Student: Which surface of the target does this binder cover?

Tutor: Mostly the exposed edge and face of a beta sheet, along with neighbouring loops. The target is an antibiotic biosynthesis monooxygenase from Eubacteriales, possibly just one domain of it.

Student: Here is the target sequence: MELKKYDGKPQFIEELVFRIAPGQVARYLDLEAELFSEPLAHRTGFLGGETWVSADHEGEVTSLYFWESEEAYHSLDQVWLGGQKQKMGELMGDDAVFVRAGHTTDRRFRVREFR

And here is the starting design, a 75-residue minibinder: MVEKAVEQIDDPKLRKYLVVVIEDYIEEDSDEPLFVLIIYGGVGIPVNLRKEDGFVYADVLYKGKKYELKIDLNQ

Modelled complex:
Amino acid sequence: MELKKYDGKPQFIEELVFRIAPGQVARYLDLEAELFSEPLAHRTGFLGGETWVSADHEGEVTSLYFWESEEAYHSLDQVWLGGQKQKMGELMGDDAVFVRAGHTTDRRFRVREFR
Amino acid sequence: MVEKAVEQIDDPKLRKYLVVVIEDYIEEDSDEPLFVLIIYGGVGIPVNLRKEDGFVYADVLYKGKKYELKIDLNQ
């Protein structure tokens, strides 16, 4: 796995975990890109995102969003963000079930380099 | 035991690094989650660590999948 979103030295990382209905993971990934990752790609302070499918729990999908700072993350237009979340909820319905959310700040973010 | 939990990961060097990172987290005074980026060979491996109900969970993002490693602190 190559370093992609980490060259910007992220100081804030948002994690979102959903369980996606069988056969709907590809659709969810397309919608996530359209509604979140693509619009965010040009946002000042957004370093990128990654979305990973669970090896252990069928249909579980984790999205990570990497921000230059907590201030950059909190500068998001909350009306816009809420609108995108509502669109995703309307499009996916019961096919996307929220599991958990979390975040990591610079106090709880570490880089460990090994040879 | 941490060594058993990391056996899901098919890279022996990464397994060793994960053991170091997870054991350090277990020994911390804080119960707050910790995000660790393991860098080895120019590759970044995200690890999201948390403590819950006598367990440590390490979510390792490796080769396009998330591996949930579960360590029982009472063993």
């Amino acid at each position: 796995m190559e370093l992609k979103k980490y060259d910007g030295k992220p100081q804030f990382i948002e994690e979102l975990v959903f369980r996606i209905a069988p056969g709907q993971v590809a659709r969810y990934l397309d919608l996530e890109a359209e509604l979140f990752s693509e619009p965010l790609a040009h946002r000042t302070g957004f370093l990128g995102g990654e979305t990973w499918v669970s090896a252990d729990h069928e249909g579980e999908v984790t999205s990570l969003y990497f921000w230059e700072s907590e201030e950059a993350y909190h500068s998001l237009d909350q009306v816009w963000l809420g609108g995108q979340k509502q669109k995703m909820g309307e499009l996916m319905g019961d096919d996307a079930v929220f599991v958990r959310a979390g975040h990591t700040t610079d106090r709880r973010f570490r880089v460990r380099e090994f040879r | 035991m941490v060594e058993k939990a990391v056996e899901q990961i098919d890279d022996p060097k990464l397994r060793k690094y994960l053991v170091v990172v997870i054991e350090d987290y277990i020994e911390e005074d804080s119960d707050e989650p910790l995000f660790v980026l393991i860098i080895y060979g120019g590759v970044g491996i995200p690890v999201n660590l948390r403590k819950e109900d006598g367990f440590v969970y390490a979510d390792v993002l490796y080769k396009g999948k998330k591996y949930e490693l579960k360590i029982d602190l009472n063993q």

How much can we know about this pair?

Tutor: All the structures and effects on binding are computed rather than measured, so they may be mistaken. We compare each mutant with the baseline, the best design so far.

Student: What does Y17E do?

Tutor: It is expected to hurt. In the binder's second helix, Tyr17 rests against the target's Phe114 and hydrogen bonds to the backbone of Arg115. With glutamate there, the complex can't be modelled with confidence. A small charged side chain is probably a poor substitute for a ring beside phenylalanine.

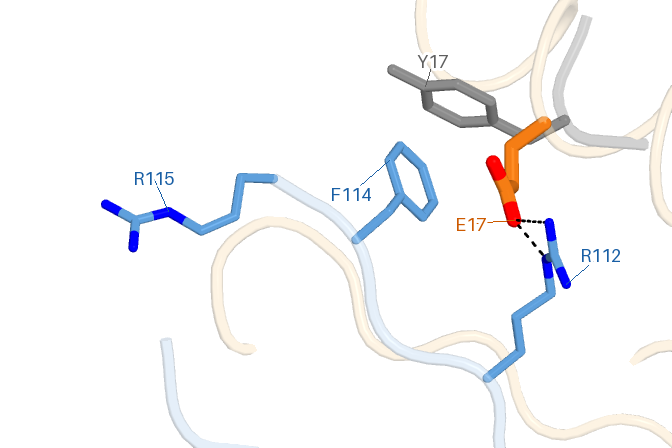
Y17E near the target's Arg112, Phe114 and Arg115, with the old side chain gray, the new one orange and target residues blue. Here and below, any dashes link polar atoms that lie close in one sampled model; some don't hold up in repeat predictions, and the text doesn't count them.

Student: And K66S?

Tutor: This mutant is predicted to bind better. Lys66, in the binder's fourth strand, forms a salt bridge with the target's Glu60 and a hydrogen bond with Thr62, but also lies close to the positive Arg100. Serine gives up those side-chain interactions and keeps the backbone hydrogen bonds to the target's Val53 and Ala55. Relief from repulsion or crowding may outweigh the lost bonds. K66S enters the baseline.

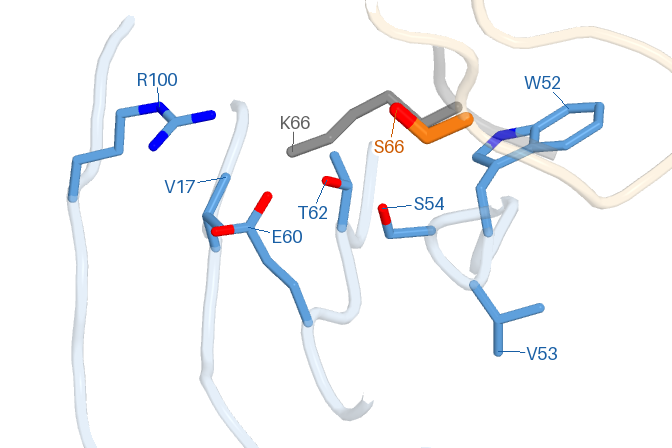
K66S with the target's Trp52, Val53, Glu60, Thr62 and Arg100.

Student: What about N48R?

Tutor: It makes a far poorer predicted binder. Asn48, in the binder's second strand, hydrogen bonds to the target's Glu15 and Arg107. Arginine gains a salt bridge with Glu15, but loses the Arg107 bond and brings its charge near the target's Arg100. In this setting, the salt bridge apparently doesn't cover those costs.

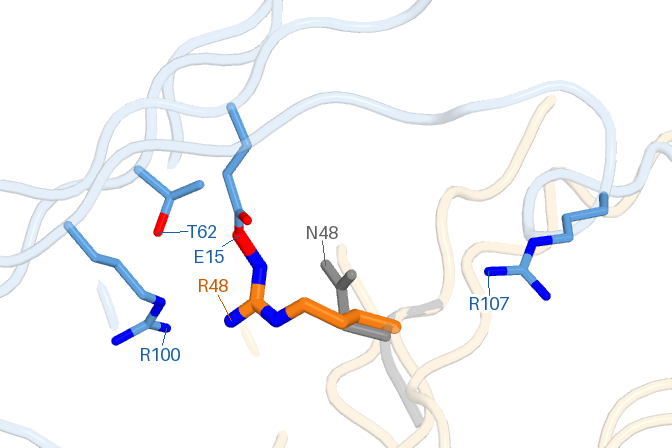
N48R with the target's Glu15, Thr62, Arg100 and Arg107.

Student: How does Q8K+D29E+L49M fare?

Tutor: It is predicted to bind much worse. The binder's loop residue Gln8 only grazes the target's Asp56, and lysine finds no lasting partner. Positions 29, in a loop, and 49, in the second strand, have none before or after. A backbone hydrogen bond between the binder's Gly64 and the target's Val53 disappears, but the contacts explain little, and no single edit can be blamed.

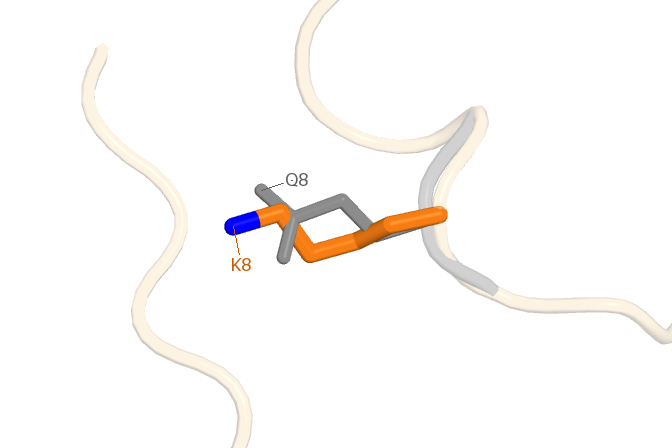
Q8K, with the old binder laid onto the new pose and no target residue close enough to be drawn.

Student: What happens with D24E?

Tutor: It is expected to hurt a great deal. Asp24, in the binder's second helix, forms a salt bridge with the target's Arg112, and so does glutamate. Elsewhere, the bond from the binder's Gly64 to the target's Val53 is lost. The longer side chain may shift how the binder sits, though that is a guess. Keeping a charge pair doesn't guarantee the same fit.

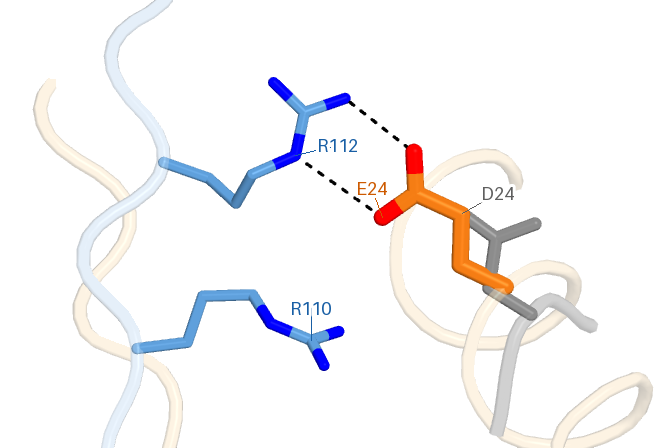
D24E with the target's Arg110 and Arg112.

Student: And E32L?

Tutor: It is a poorer predicted binder. The binder's loop residue Glu32 hydrogen bonds to the target's Arg108 through its backbone, and leucine does too. Removing a negative charge near an arginine could matter, but the contacts don't show why it fares worse.

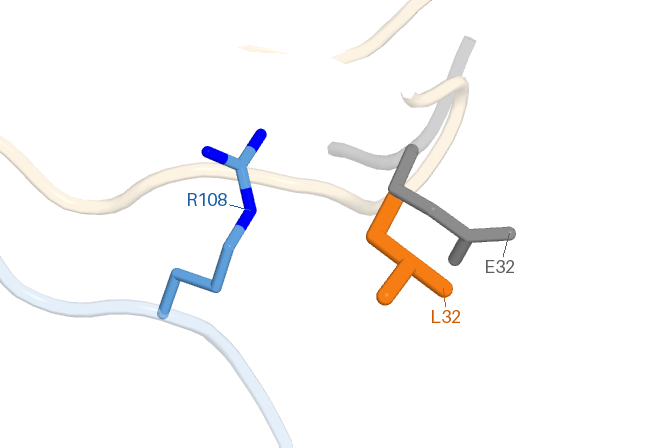
E32L beside the target's Arg108.

Student: What does G44E do?

Tutor: This mutant is predicted to bind far worse. Gly44, in the binder's second strand, makes a backbone hydrogen bond with the backbone of the target's Lys4. With glutamate, no reliable arrangement of the complex emerges. Perhaps this close approach leaves little room for a side chain, so the baseline keeps its glycine.

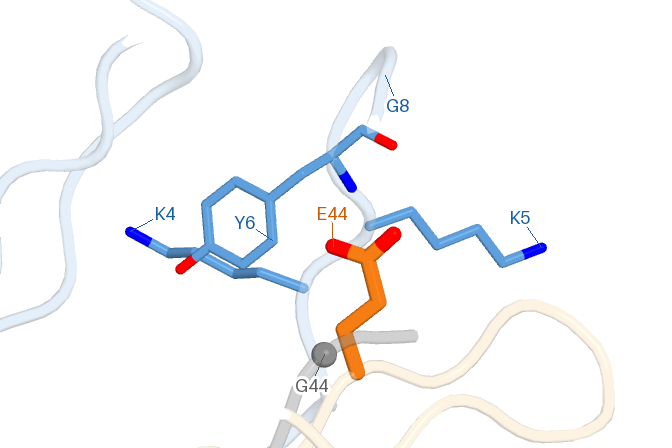
G44E with the target's Lys4, Lys5, Tyr6 and Gly8.

Student: What about N48V?

Tutor: It is expected to hurt badly. Valine touches the target's Glu15, but cannot make Asn48's hydrogen bonds to Glu15 and Arg107. The binder's Arg50 also ends up near the target's Arg100, and the Gly64 bond to the target's Val53 goes. A nonpolar side chain seems to leave these charged neighbours unsatisfied.

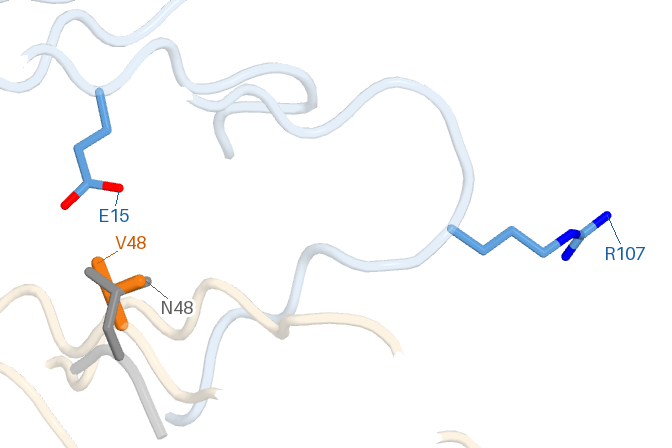
N48V with the target's Glu15 and Arg107.

Student: And G42D?

Tutor: The result is a much poorer predicted binder. Gly42, in a binder loop, has a backbone hydrogen bond to the backbone of the target's Tyr6, whereas aspartate makes no consistent contact. Glycine allows backbone shapes that other residues find costly, and this loop may need one.

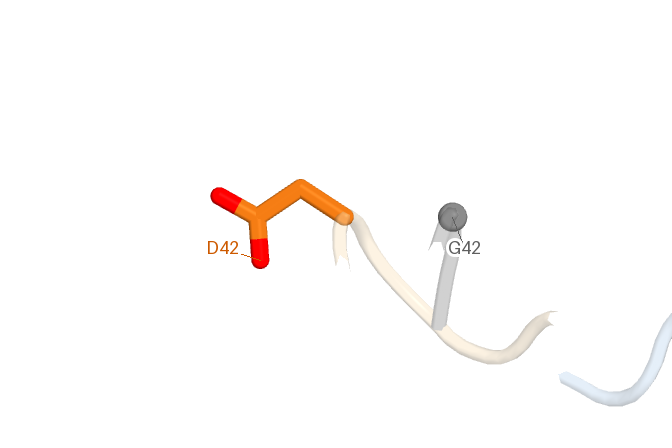
G42D, with no target residue close enough to be drawn.

Student: How does Q8K+N48R+E52K fare?

Tutor: Together, these edits are expected to help. The binder's Lys8 forms a salt bridge with the target's Asp56, which glutamine hardly reached. Arg48 trades asparagine's hydrogen bonds for a salt bridge with the target's Glu15, and lies against Trp52 and Leu64. Binder position 52, in the second strand, stays clear of the target either way. The binder's Phe35 also gains contact with the target's Tyr6 and Phe66. All three edits join the baseline.

Student: Yet N48R alone was predicted to hurt.

Tutor: Yes, and Q8K was part of an unfavorable combination. Here Arg48 has nonpolar neighbours for its long chain and no close approach to the target's Arg100, which may suit it better. The credit still belongs to the group.

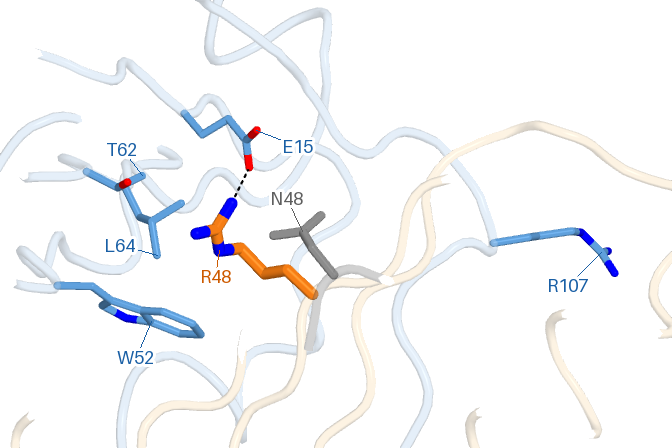
N48R with the target's Glu15, Trp52, Thr62, Leu64 and Arg107.

Student: What happens with L61I?

Tutor: It is predicted to bind much worse. Leu61, in the binder's third strand, sits against the target's Trp52, as does isoleucine. However, the binder's Arg48 loses touch with the target's Trp52 and Leu64, and its Asp59 with Trp52. Branching nearer the backbone may disturb the packing around that tryptophan.

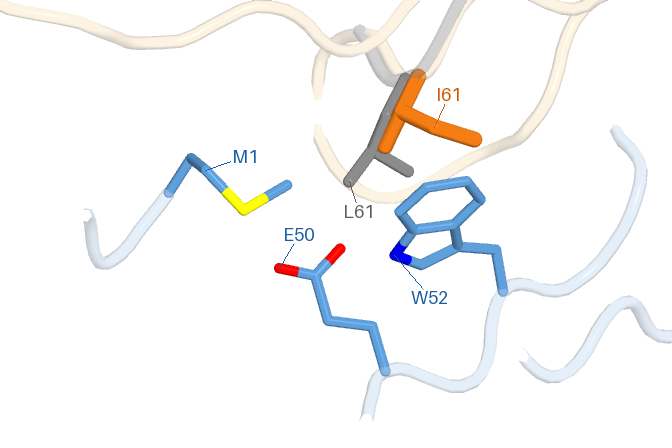
L61I with the target's Met1, Glu50 and Trp52.

Student: What does G44E do on this baseline?

Tutor: Here it is predicted to bind better. The binder's Gly44 now just brushes the target's Met1, and glutamate just brushes Tyr6. The earlier backbone bond to the target's Lys4 is already absent, which may be why a side chain is tolerated. The contacts don't explain the gain itself. G44E is carried forward.

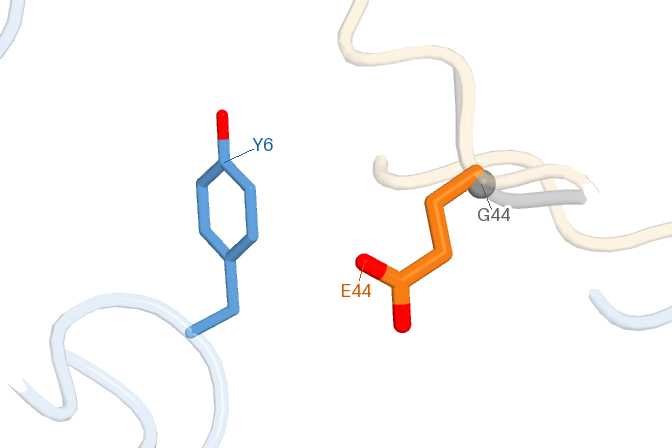
G44E beside the target's Tyr6.

Student: And E32L on this baseline?

Tutor: It is expected to make little difference. Either binder residue keeps the backbone hydrogen bond to the target's Arg108, an interaction that needs no particular side chain. Nothing in the contacts explains why the earlier penalty is gone. Glu32 stays.

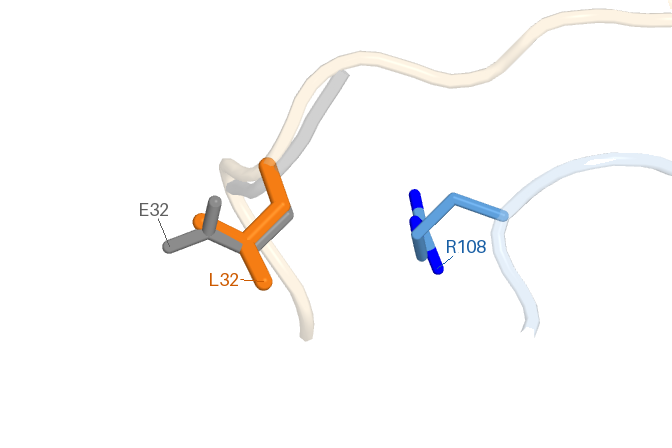
E32L with the target's Arg108.

Student: What about L37Q+I39T+E68Y?

Tutor: That is a far poorer predicted binder. The binder's Leu37 and Ile39 lie in its first strand, which pairs with the target's Arg110, Arg112 and Phe114. Those backbone bonds survive, but Gln37 touches the target's Leu3 instead of Tyr6, and Thr39 loses isoleucine's packing with Val111 and Glu113. In the fourth strand, Tyr68 leans on the target's Asp56 and His57 but lacks glutamate's hydrogen bond to His57. Lost nonpolar packing is a plausible cause, though the edits aren't separated.

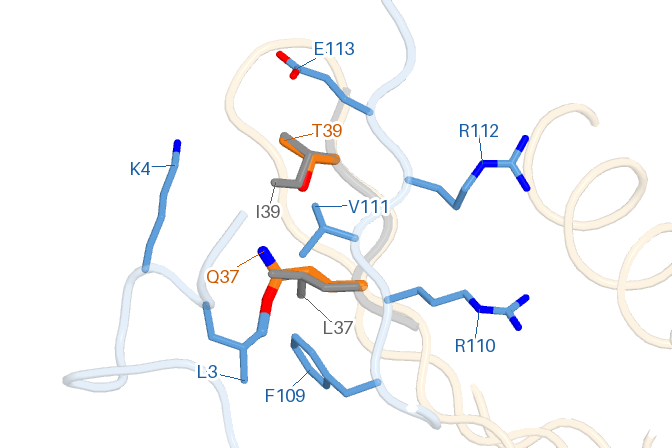
L37Q and I39T with the target's Leu3, Lys4 and the stretch from Phe109 to Glu113.

Student: How does E32L+R50Y+L61R fare?

Tutor: The combination is expected to hurt. The binder's Leu32 adds contact with the target's Arg108. Tyr50, in the second strand, removes a positive charge near the target's Arg100, but the binder's Lys52 then approaches that arginine. Arg61 stays against the target's Trp52 and gains a salt bridge with Glu50. Since E32L alone was neutral on this baseline, suspicion falls on the other two, without settling which.

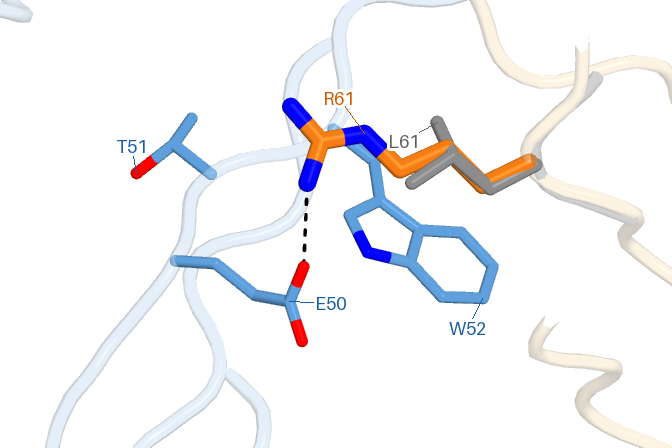
L61R with the target's Glu50, Thr51 and Trp52.

Student: And L49M?

Tutor: It is predicted to bind about as well as the baseline. Neither leucine nor methionine at this second-strand position keeps contact with the target, so the similar nonpolar residue probably changes little. The baseline retains Leu49.

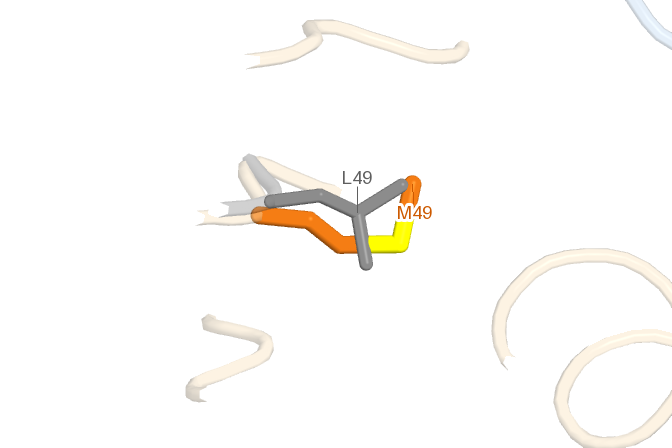
L49M, with no target residue near enough to be drawn.

Student: Which design is best overall?

Tutor: The one carrying Q8K+G44E+N48R+E52K+K66S. It is predicted to bind far better than the start, with a confidently modelled interface.

Its sequence is: MVEKAVEKIDDPKLRKYLVVVIEDYIEEDSDEPLFVLIIYGGVEIPVRLRKKDGFVYADVLYKGKSYELKIDLNQ

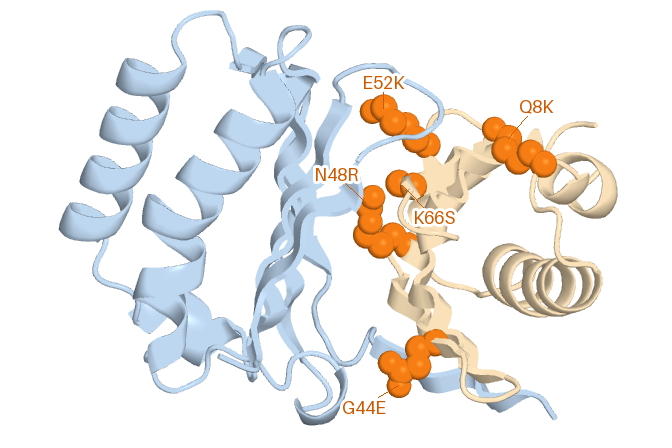
The whole final complex, with the target pale blue, the binder pale orange and side chains that differ from the start as orange spheres.

Student: So what does this target want from a binder?

Tutor: The predictions favor a strand paired with the target's Arg108 to Phe114, with nonpolar side chains at binder positions 35, 37 and 39. The target's Phe114 is covered by the binder's Tyr17, Val20, Val21, Ile38 and Tyr40. Acidic binder residues meet the arginines: Asp24 for the target's Arg112, and Glu28 for Arg108 and Arg110.

Across the sheet, they favor leucine at binder position 61 against the target's Trp52, and a small serine at 66, whose backbone pairs with Val53 and Ala55. The target's Glu15 suits a polar partner at binder position 48. Arginine is favored there only in combination with Lys8, which meets the target's Asp56, and Lys52.

They argue against acids at binder positions 17 and 42, valine at 48, and even the modest swaps D24E and L61I. Extra positive charge near the target's Arg100 looks risky, although the binder's Arg50 remains there. Glutamate at binder position 44 is favored only on the later baseline, so an edit needs judging in the design that will carry it.